User: Which surface of the target, a repressor from Enterobacteriaceae, does this 92-residue minibinder cover?

Target: MENAIARKLDPPEINPVEIESVLLNRLASVGQKSYAEHMGISESTVSRRKAEGYFCNMAKELAFLGIQAAPPEAVLVSRNYLTAVRDSR

Starting binder: GEDSEYLVWLTPMVVEDDDGNPVSVLRLRIVQIETGEVRSADLSPSDVPGQPFPSPEDYAQGNLNVRPYTPEDIEEALRAGRDFLEEFLESQ

Advisor: It covers a target strand, Val75 to Ser78, and helical surfaces on either side. The binder's first strand pairs with that strand, and its second helix lies against target Tyr81, Leu82, Val85 and Arg86. Its sheet and a loop meet the helix running from target Val17 to Ala28. All structures and binding effects here are computed, and only experiments could confirm them.

User: What does Asn65 to Ala do to the binder?

Advisor: The mutant ranks about the same, so the starting sequence remains the working design. Binder Asn65, in a loop, rests against target Ala28, which alanine only grazes. That contact appears to count for little.

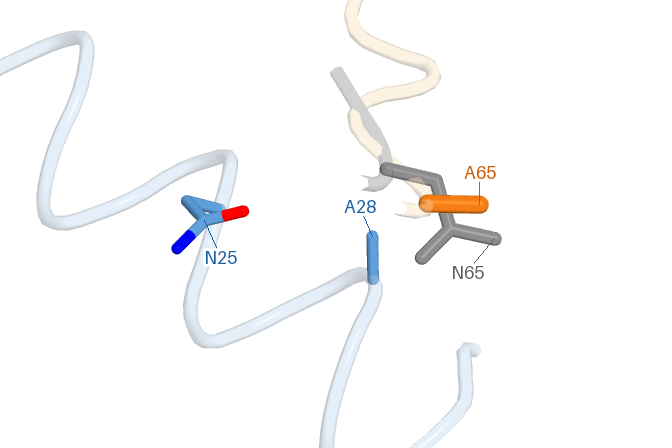
Binder Asn65 to Ala, with the old side chain gray, the new one orange, and target Asn25 and Ala28 blue. Throughout, dashed lines are the polar contacts of just the one model drawn; only those that persist from model to model count as bonds in the text.

User: And Gly1 to Ser?

Advisor: The ranking hardly moves, and the mutation is set aside. Neither residue at the binder's tip keeps any contact with the target.

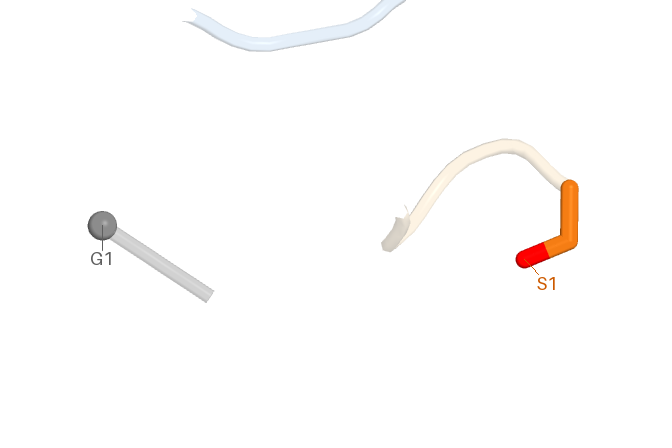
Binder Gly1 to Ser, with the old binder overlaid on the new pose and no target residue nearby.

User: What about Asn65 to Ser with Val66 to Asn?

Advisor: This pair ranks about level and is not kept. Binder Val66's backbone hydrogen bond to target Asn25 goes, while the new Asn66 takes over from position 65 in leaning on target Ala28. The changes may offset each other.

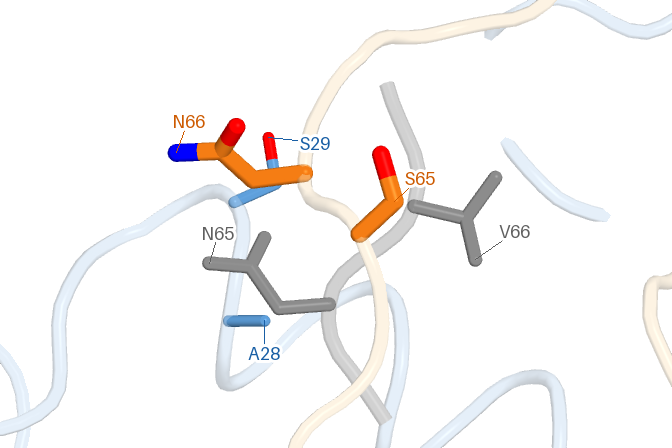
Binder Asn65 to Ser and Val66 to Asn near target Ala28 and Ser29, with the old binder overlaid on the new pose.

User: How does Ile33 to Leu fare?

Advisor: It ranks better and becomes the working design. Both loop residues merely brush target Leu76, so local contacts do not explain the gain. Elsewhere, binder Tyr59 now hydrogen-bonds to target Glu20 and lies against Leu24, suggesting an indirect effect.

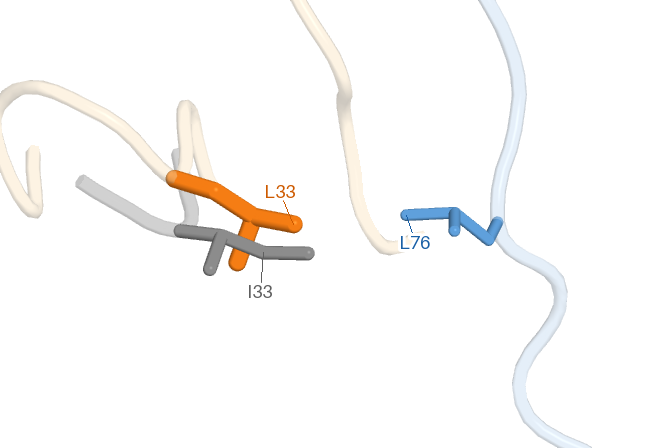
Binder Ile33 to Leu beside target Leu76.

User: What if Met13 to Asn comes with Arg82 to Gln?

Advisor: The mutant ranks worse and is dropped. In the binder's first strand, Asn13 loses methionine's packing against target Val17 and Glu18. In its second helix, Gln82 touches target Arg89 but lacks arginine's hydrogen bonds to the backbone of target Arg86 and Ser88. Either loss could be responsible.

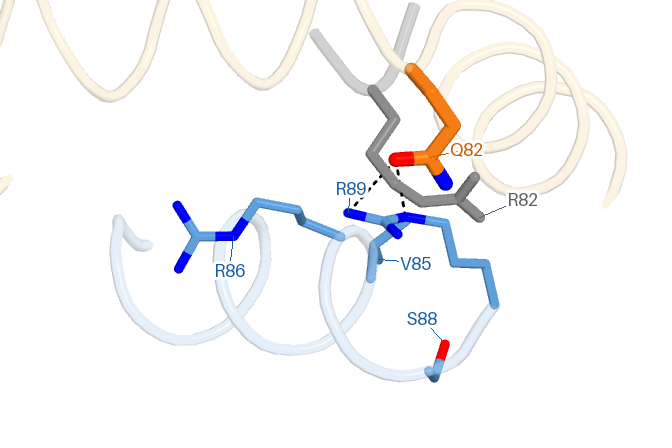
Binder Arg82 to Gln near target Val85, Arg86, Ser88 and Arg89.

User: And Gln51 to Ala?

Advisor: It ranks worse, so glutamine stays. Neither loop residue holds a target contact, leaving no direct explanation. Other contacts shift, including lost hydrogen bonds from binder Tyr59 to target Glu20 and from binder Asn63 to target Lys50.

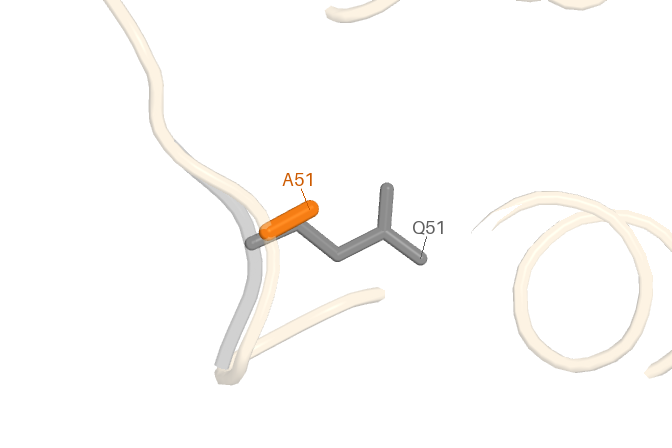
Binder Gln51 to Ala, with no target residue close enough to show.

User: What about Leu64 to Phe plus Pro68 to Tyr?

Advisor: Together these loop mutations rank worse, and neither is kept. Binder Phe64 retains leucine's contacts with target Leu24 and Asn25 but loses Ser21. Binder Tyr68 hydrogen-bonds to target Arg26 and presses on Glu73, which proline only skims. Their effects cannot be separated here.

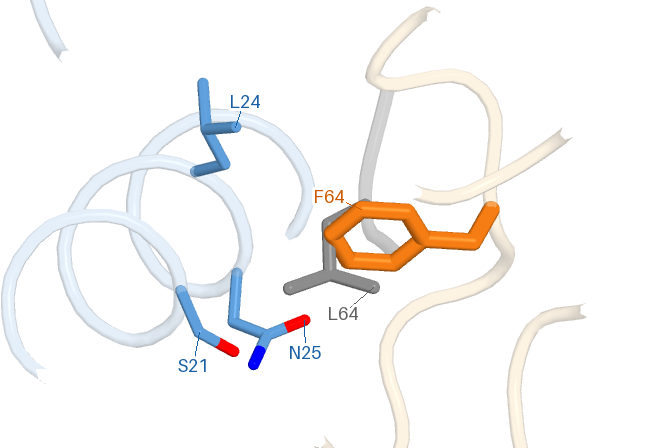
Binder Leu64 to Phe beside target Ser21, Leu24 and Asn25.

User: What does Leu64 to Val do alone?

Advisor: Valine ranks worse, so leucine remains. Binder Leu64 spans target Ser21, Leu24 and Asn25, whereas valine scarcely reaches Asn25 and Ala28. The shorter side chain probably covers this helix face less well.

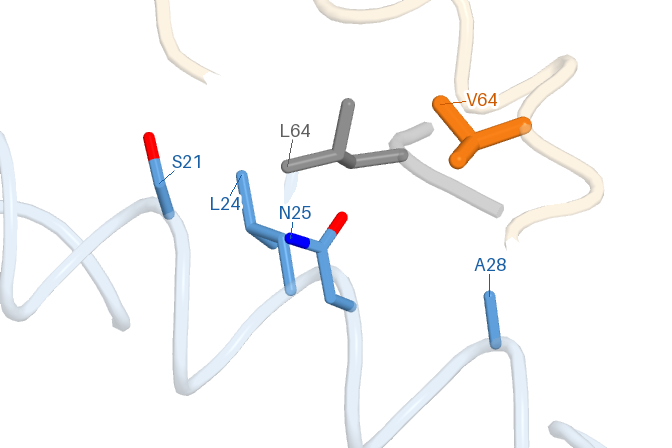
Binder Leu64 to Val near target Ser21, Leu24, Asn25 and Ala28.

User: And Leu33 to Ser?

Advisor: The ranking is essentially unchanged, and the working design keeps Leu33. Serine gives up the faint touch on target Leu76. The earlier gain may therefore owe more to removing isoleucine than to any leucine contact.

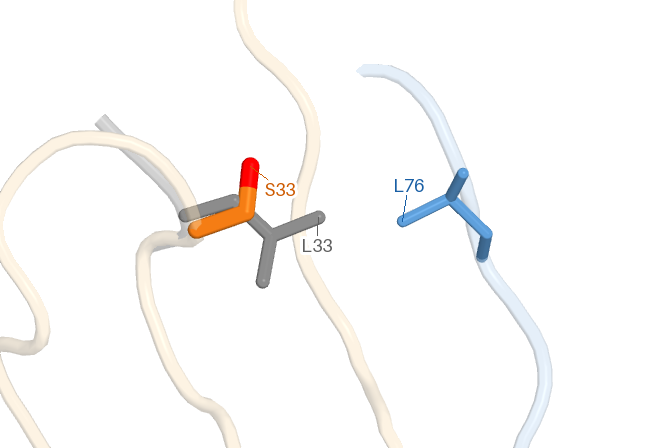
Binder Leu33 to Ser beside target Leu76.

User: How about Gln32 to Asp?

Advisor: That ranks worse and is discarded. This second-strand position has no lasting target contact either way, yet binder Asn63 loses its bond to target Lys50, and binder Leu64 leaves target Ser21. Aspartate generally suits strands poorly and may disturb the sheet.

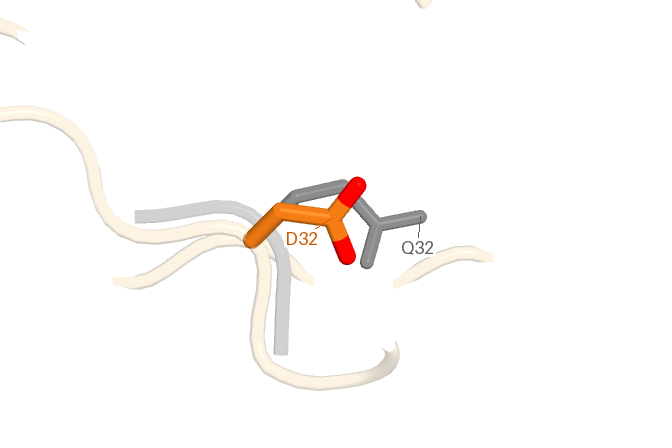
Binder Gln32 to Asp, with no target residue in range.

User: What happens with Met13 to Gly?

Advisor: The mutant ranks worse, so methionine stays. Without a side chain, the packing against target Val17 and Glu18 disappears, and binder Thr11 also leaves Glu18. Lost nonpolar contact and a more flexible strand could both contribute.

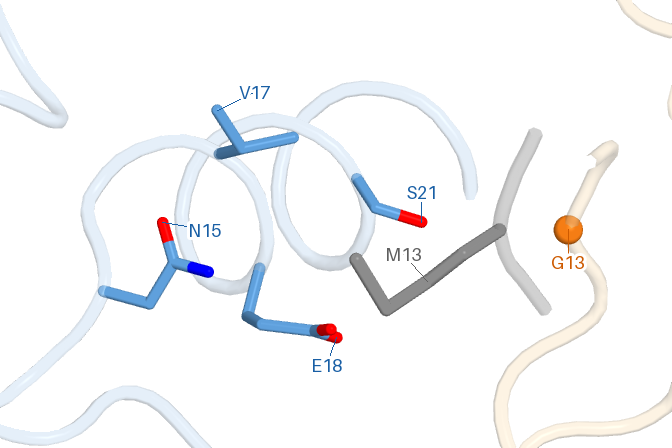
Binder Met13 to Gly near target Asn15, Val17, Glu18 and Ser21.

User: And Arg29 to Ser?

Advisor: Serine ranks better and joins Leu33 in the working design. On the binder's second strand, a hydrogen bond to target Glu18 replaces arginine's salt bridge and packing. Binder Glu5 gains a backbone hydrogen bond with target Val77, and binder Leu7 meets target Val75. The smaller residue may let the paired strands settle together.

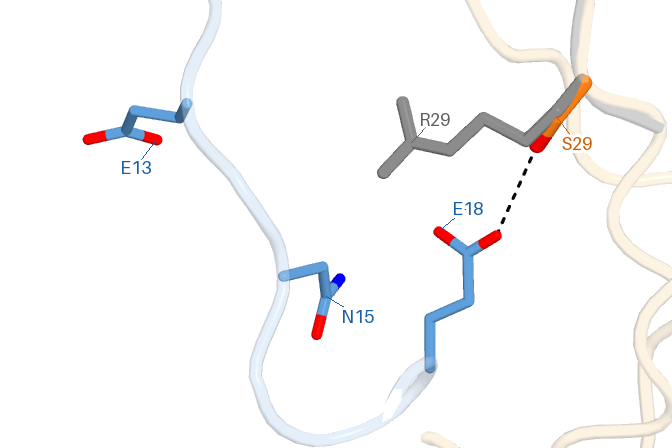
Binder Arg29 to Ser near target Glu13, Asn15 and Glu18.

User: What about Leu64 to Asp?

Advisor: It ranks worse and is not adopted. Leucine's packing against target Ser21 and Asn25 gives way to glancing contact with Asn25 and Ala28. A short, charged side chain seems ill suited to this partly nonpolar patch.

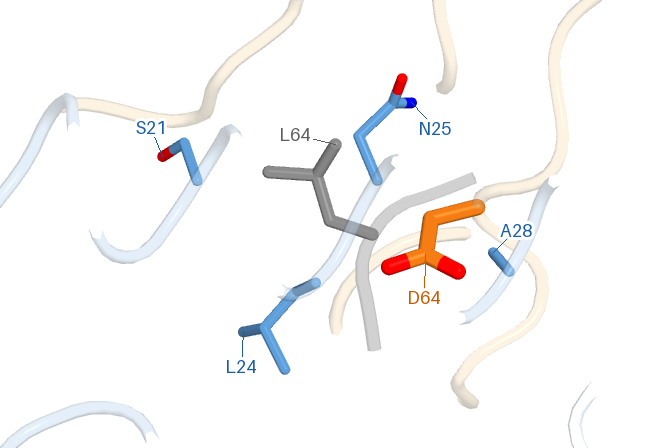
Binder Leu64 to Asp near target Ser21, Leu24, Asn25 and Ala28.

User: How does Pro68 to Tyr do by itself?

Advisor: It ranks far worse, so proline is retained. Tyrosine keeps the contact with target Glu73, adds Pro72, and hydrogen-bonds to Arg26 and Ser29. However, the bonds from binder Glu5 to target Val77 and binder Tyr59 to target Glu20 vanish. Proline's rigidity may support the wider interface.

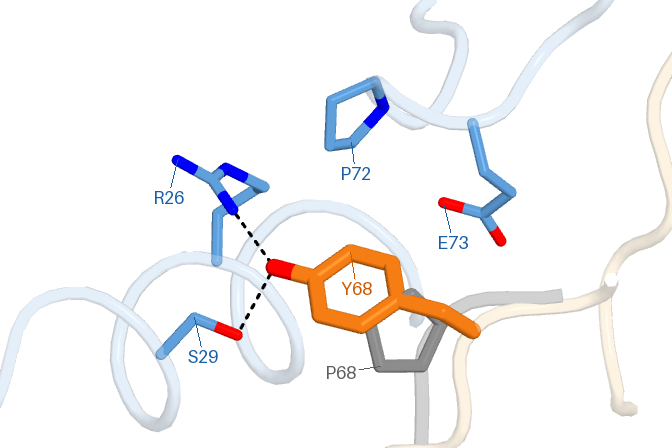
Binder Pro68 to Tyr among target Arg26, Ser29, Pro72 and Glu73.

User: And Met13 to Lys?

Advisor: Lysine ranks worse and is left out. It abandons target Val17 and Glu18 and just grazes Ser21, forming no salt bridge with Glu18 despite its charge. This patch apparently prefers methionine's nonpolar chain.

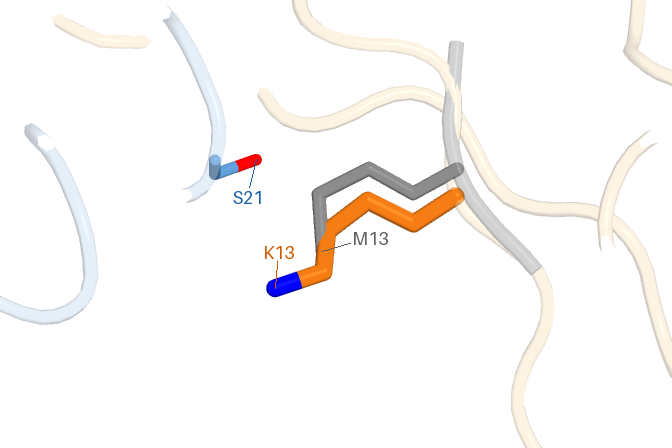
Binder Met13 to Lys near target Ser21, with the old binder overlaid on the new pose.

User: What about Ile74 to Leu with Leu78 to Phe?

Advisor: The pair ranks about even, leaving the working design as it is. In the binder's second helix, position 74 still meets target Val75 and position 78 still meets target Leu82. These hydrophobic replacements seem tolerated together.

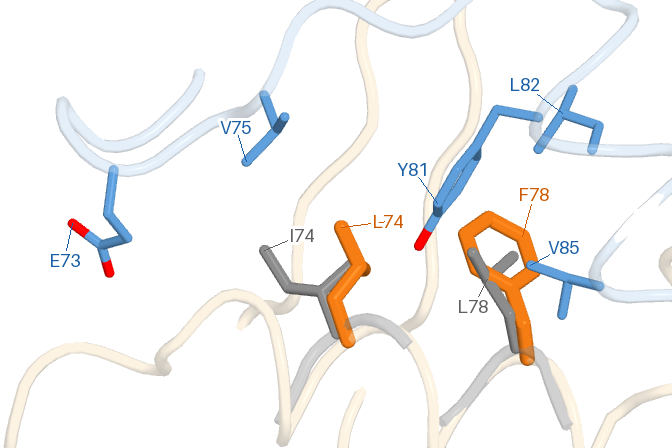
Binder Ile74 to Leu and Leu78 to Phe near target Val75, Tyr81, Leu82 and Val85.

User: What if Gly1 to Ser and Asn65 to Ala are combined?

Advisor: This mutant ranks better, and both mutations are carried forward. Binder Ser1 makes no stable target contact, while Ala65 loses a backbone hydrogen bond to target Asn25 and loosens against Ala28. Elsewhere, binder Tyr59 regains target Leu24. The contacts do not clearly explain the gain, and neither mutation helps alone in the starting design.

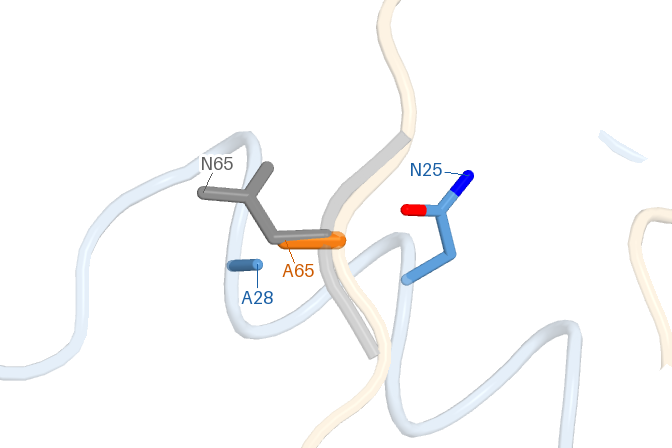
Binder Asn65 to Ala beside target Asn25 and Ala28.

User: And Leu64 to Val in this background?

Advisor: It ranks far worse, so leucine stays. Valine touches target Leu24 and Asn25 but misses Ser21, and binder Tyr59 loses target Glu20 and Leu24. Leucine's reach may help seat this whole region.

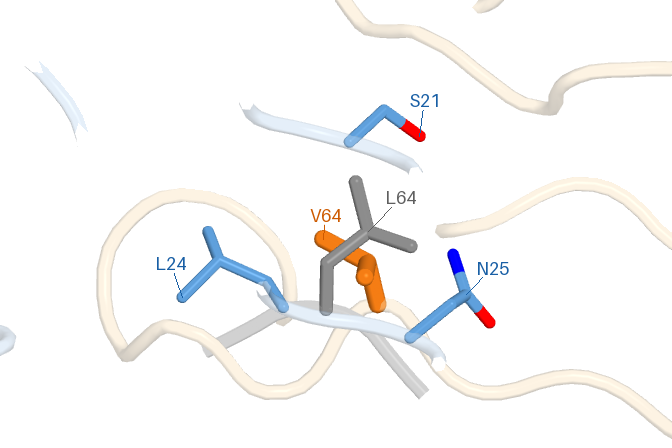
Binder Leu64 to Val beside target Ser21, Leu24 and Asn25.

User: Which design is best overall?

Advisor: The one carrying Gly1 to Ser, Arg29 to Ser, Ile33 to Leu and Asn65 to Ala. It ranks far better than the start, and its interface is predicted with confidence.

Final binder: SEDSEYLVWLTPMVVEDDDGNPVSVLRLSIVQLETGEVRSADLSPSDVPGQPFPSPEDYAQGNLAVRPYTPEDIEEALRAGRDFLEEFLESQ

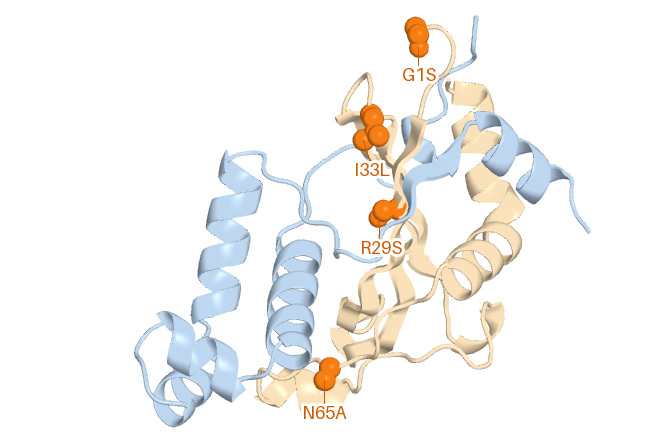
The final complex, with the target pale blue, the binder pale orange and the mutated side chains as orange spheres.

User: What does this target want from a binder?

Advisor: The predictions favor a strand that pairs with target Val77 and Val75, here through the backbone of binder Tyr6 and Val8, with aromatic Trp9 against target Ala70 and Pro71. Hydrophobic binder residues at 74, 78, 85 and 89 cover target Val75, Leu82 and Val85. These features persist from start to finish, though their individual contributions are untested.

The clearest preferences lie along the target helix bearing Glu18. Binder position 13 favors long, nonpolar methionine against target Val17 and Glu18, and position 64 favors leucine across target Ser21, Leu24 and Asn25. Small, polar serine outranks arginine at binder position 29, and a hydrogen bond from binder Tyr59 to target Glu20 accompanies the better designs.

On the binder, the predictions argue against shortening or charging positions 13 and 64, and against replacing Pro68 with tyrosine, despite the new contacts it makes. They also disfavor Asp32 and Ala51, even though neither holds a contact with the target.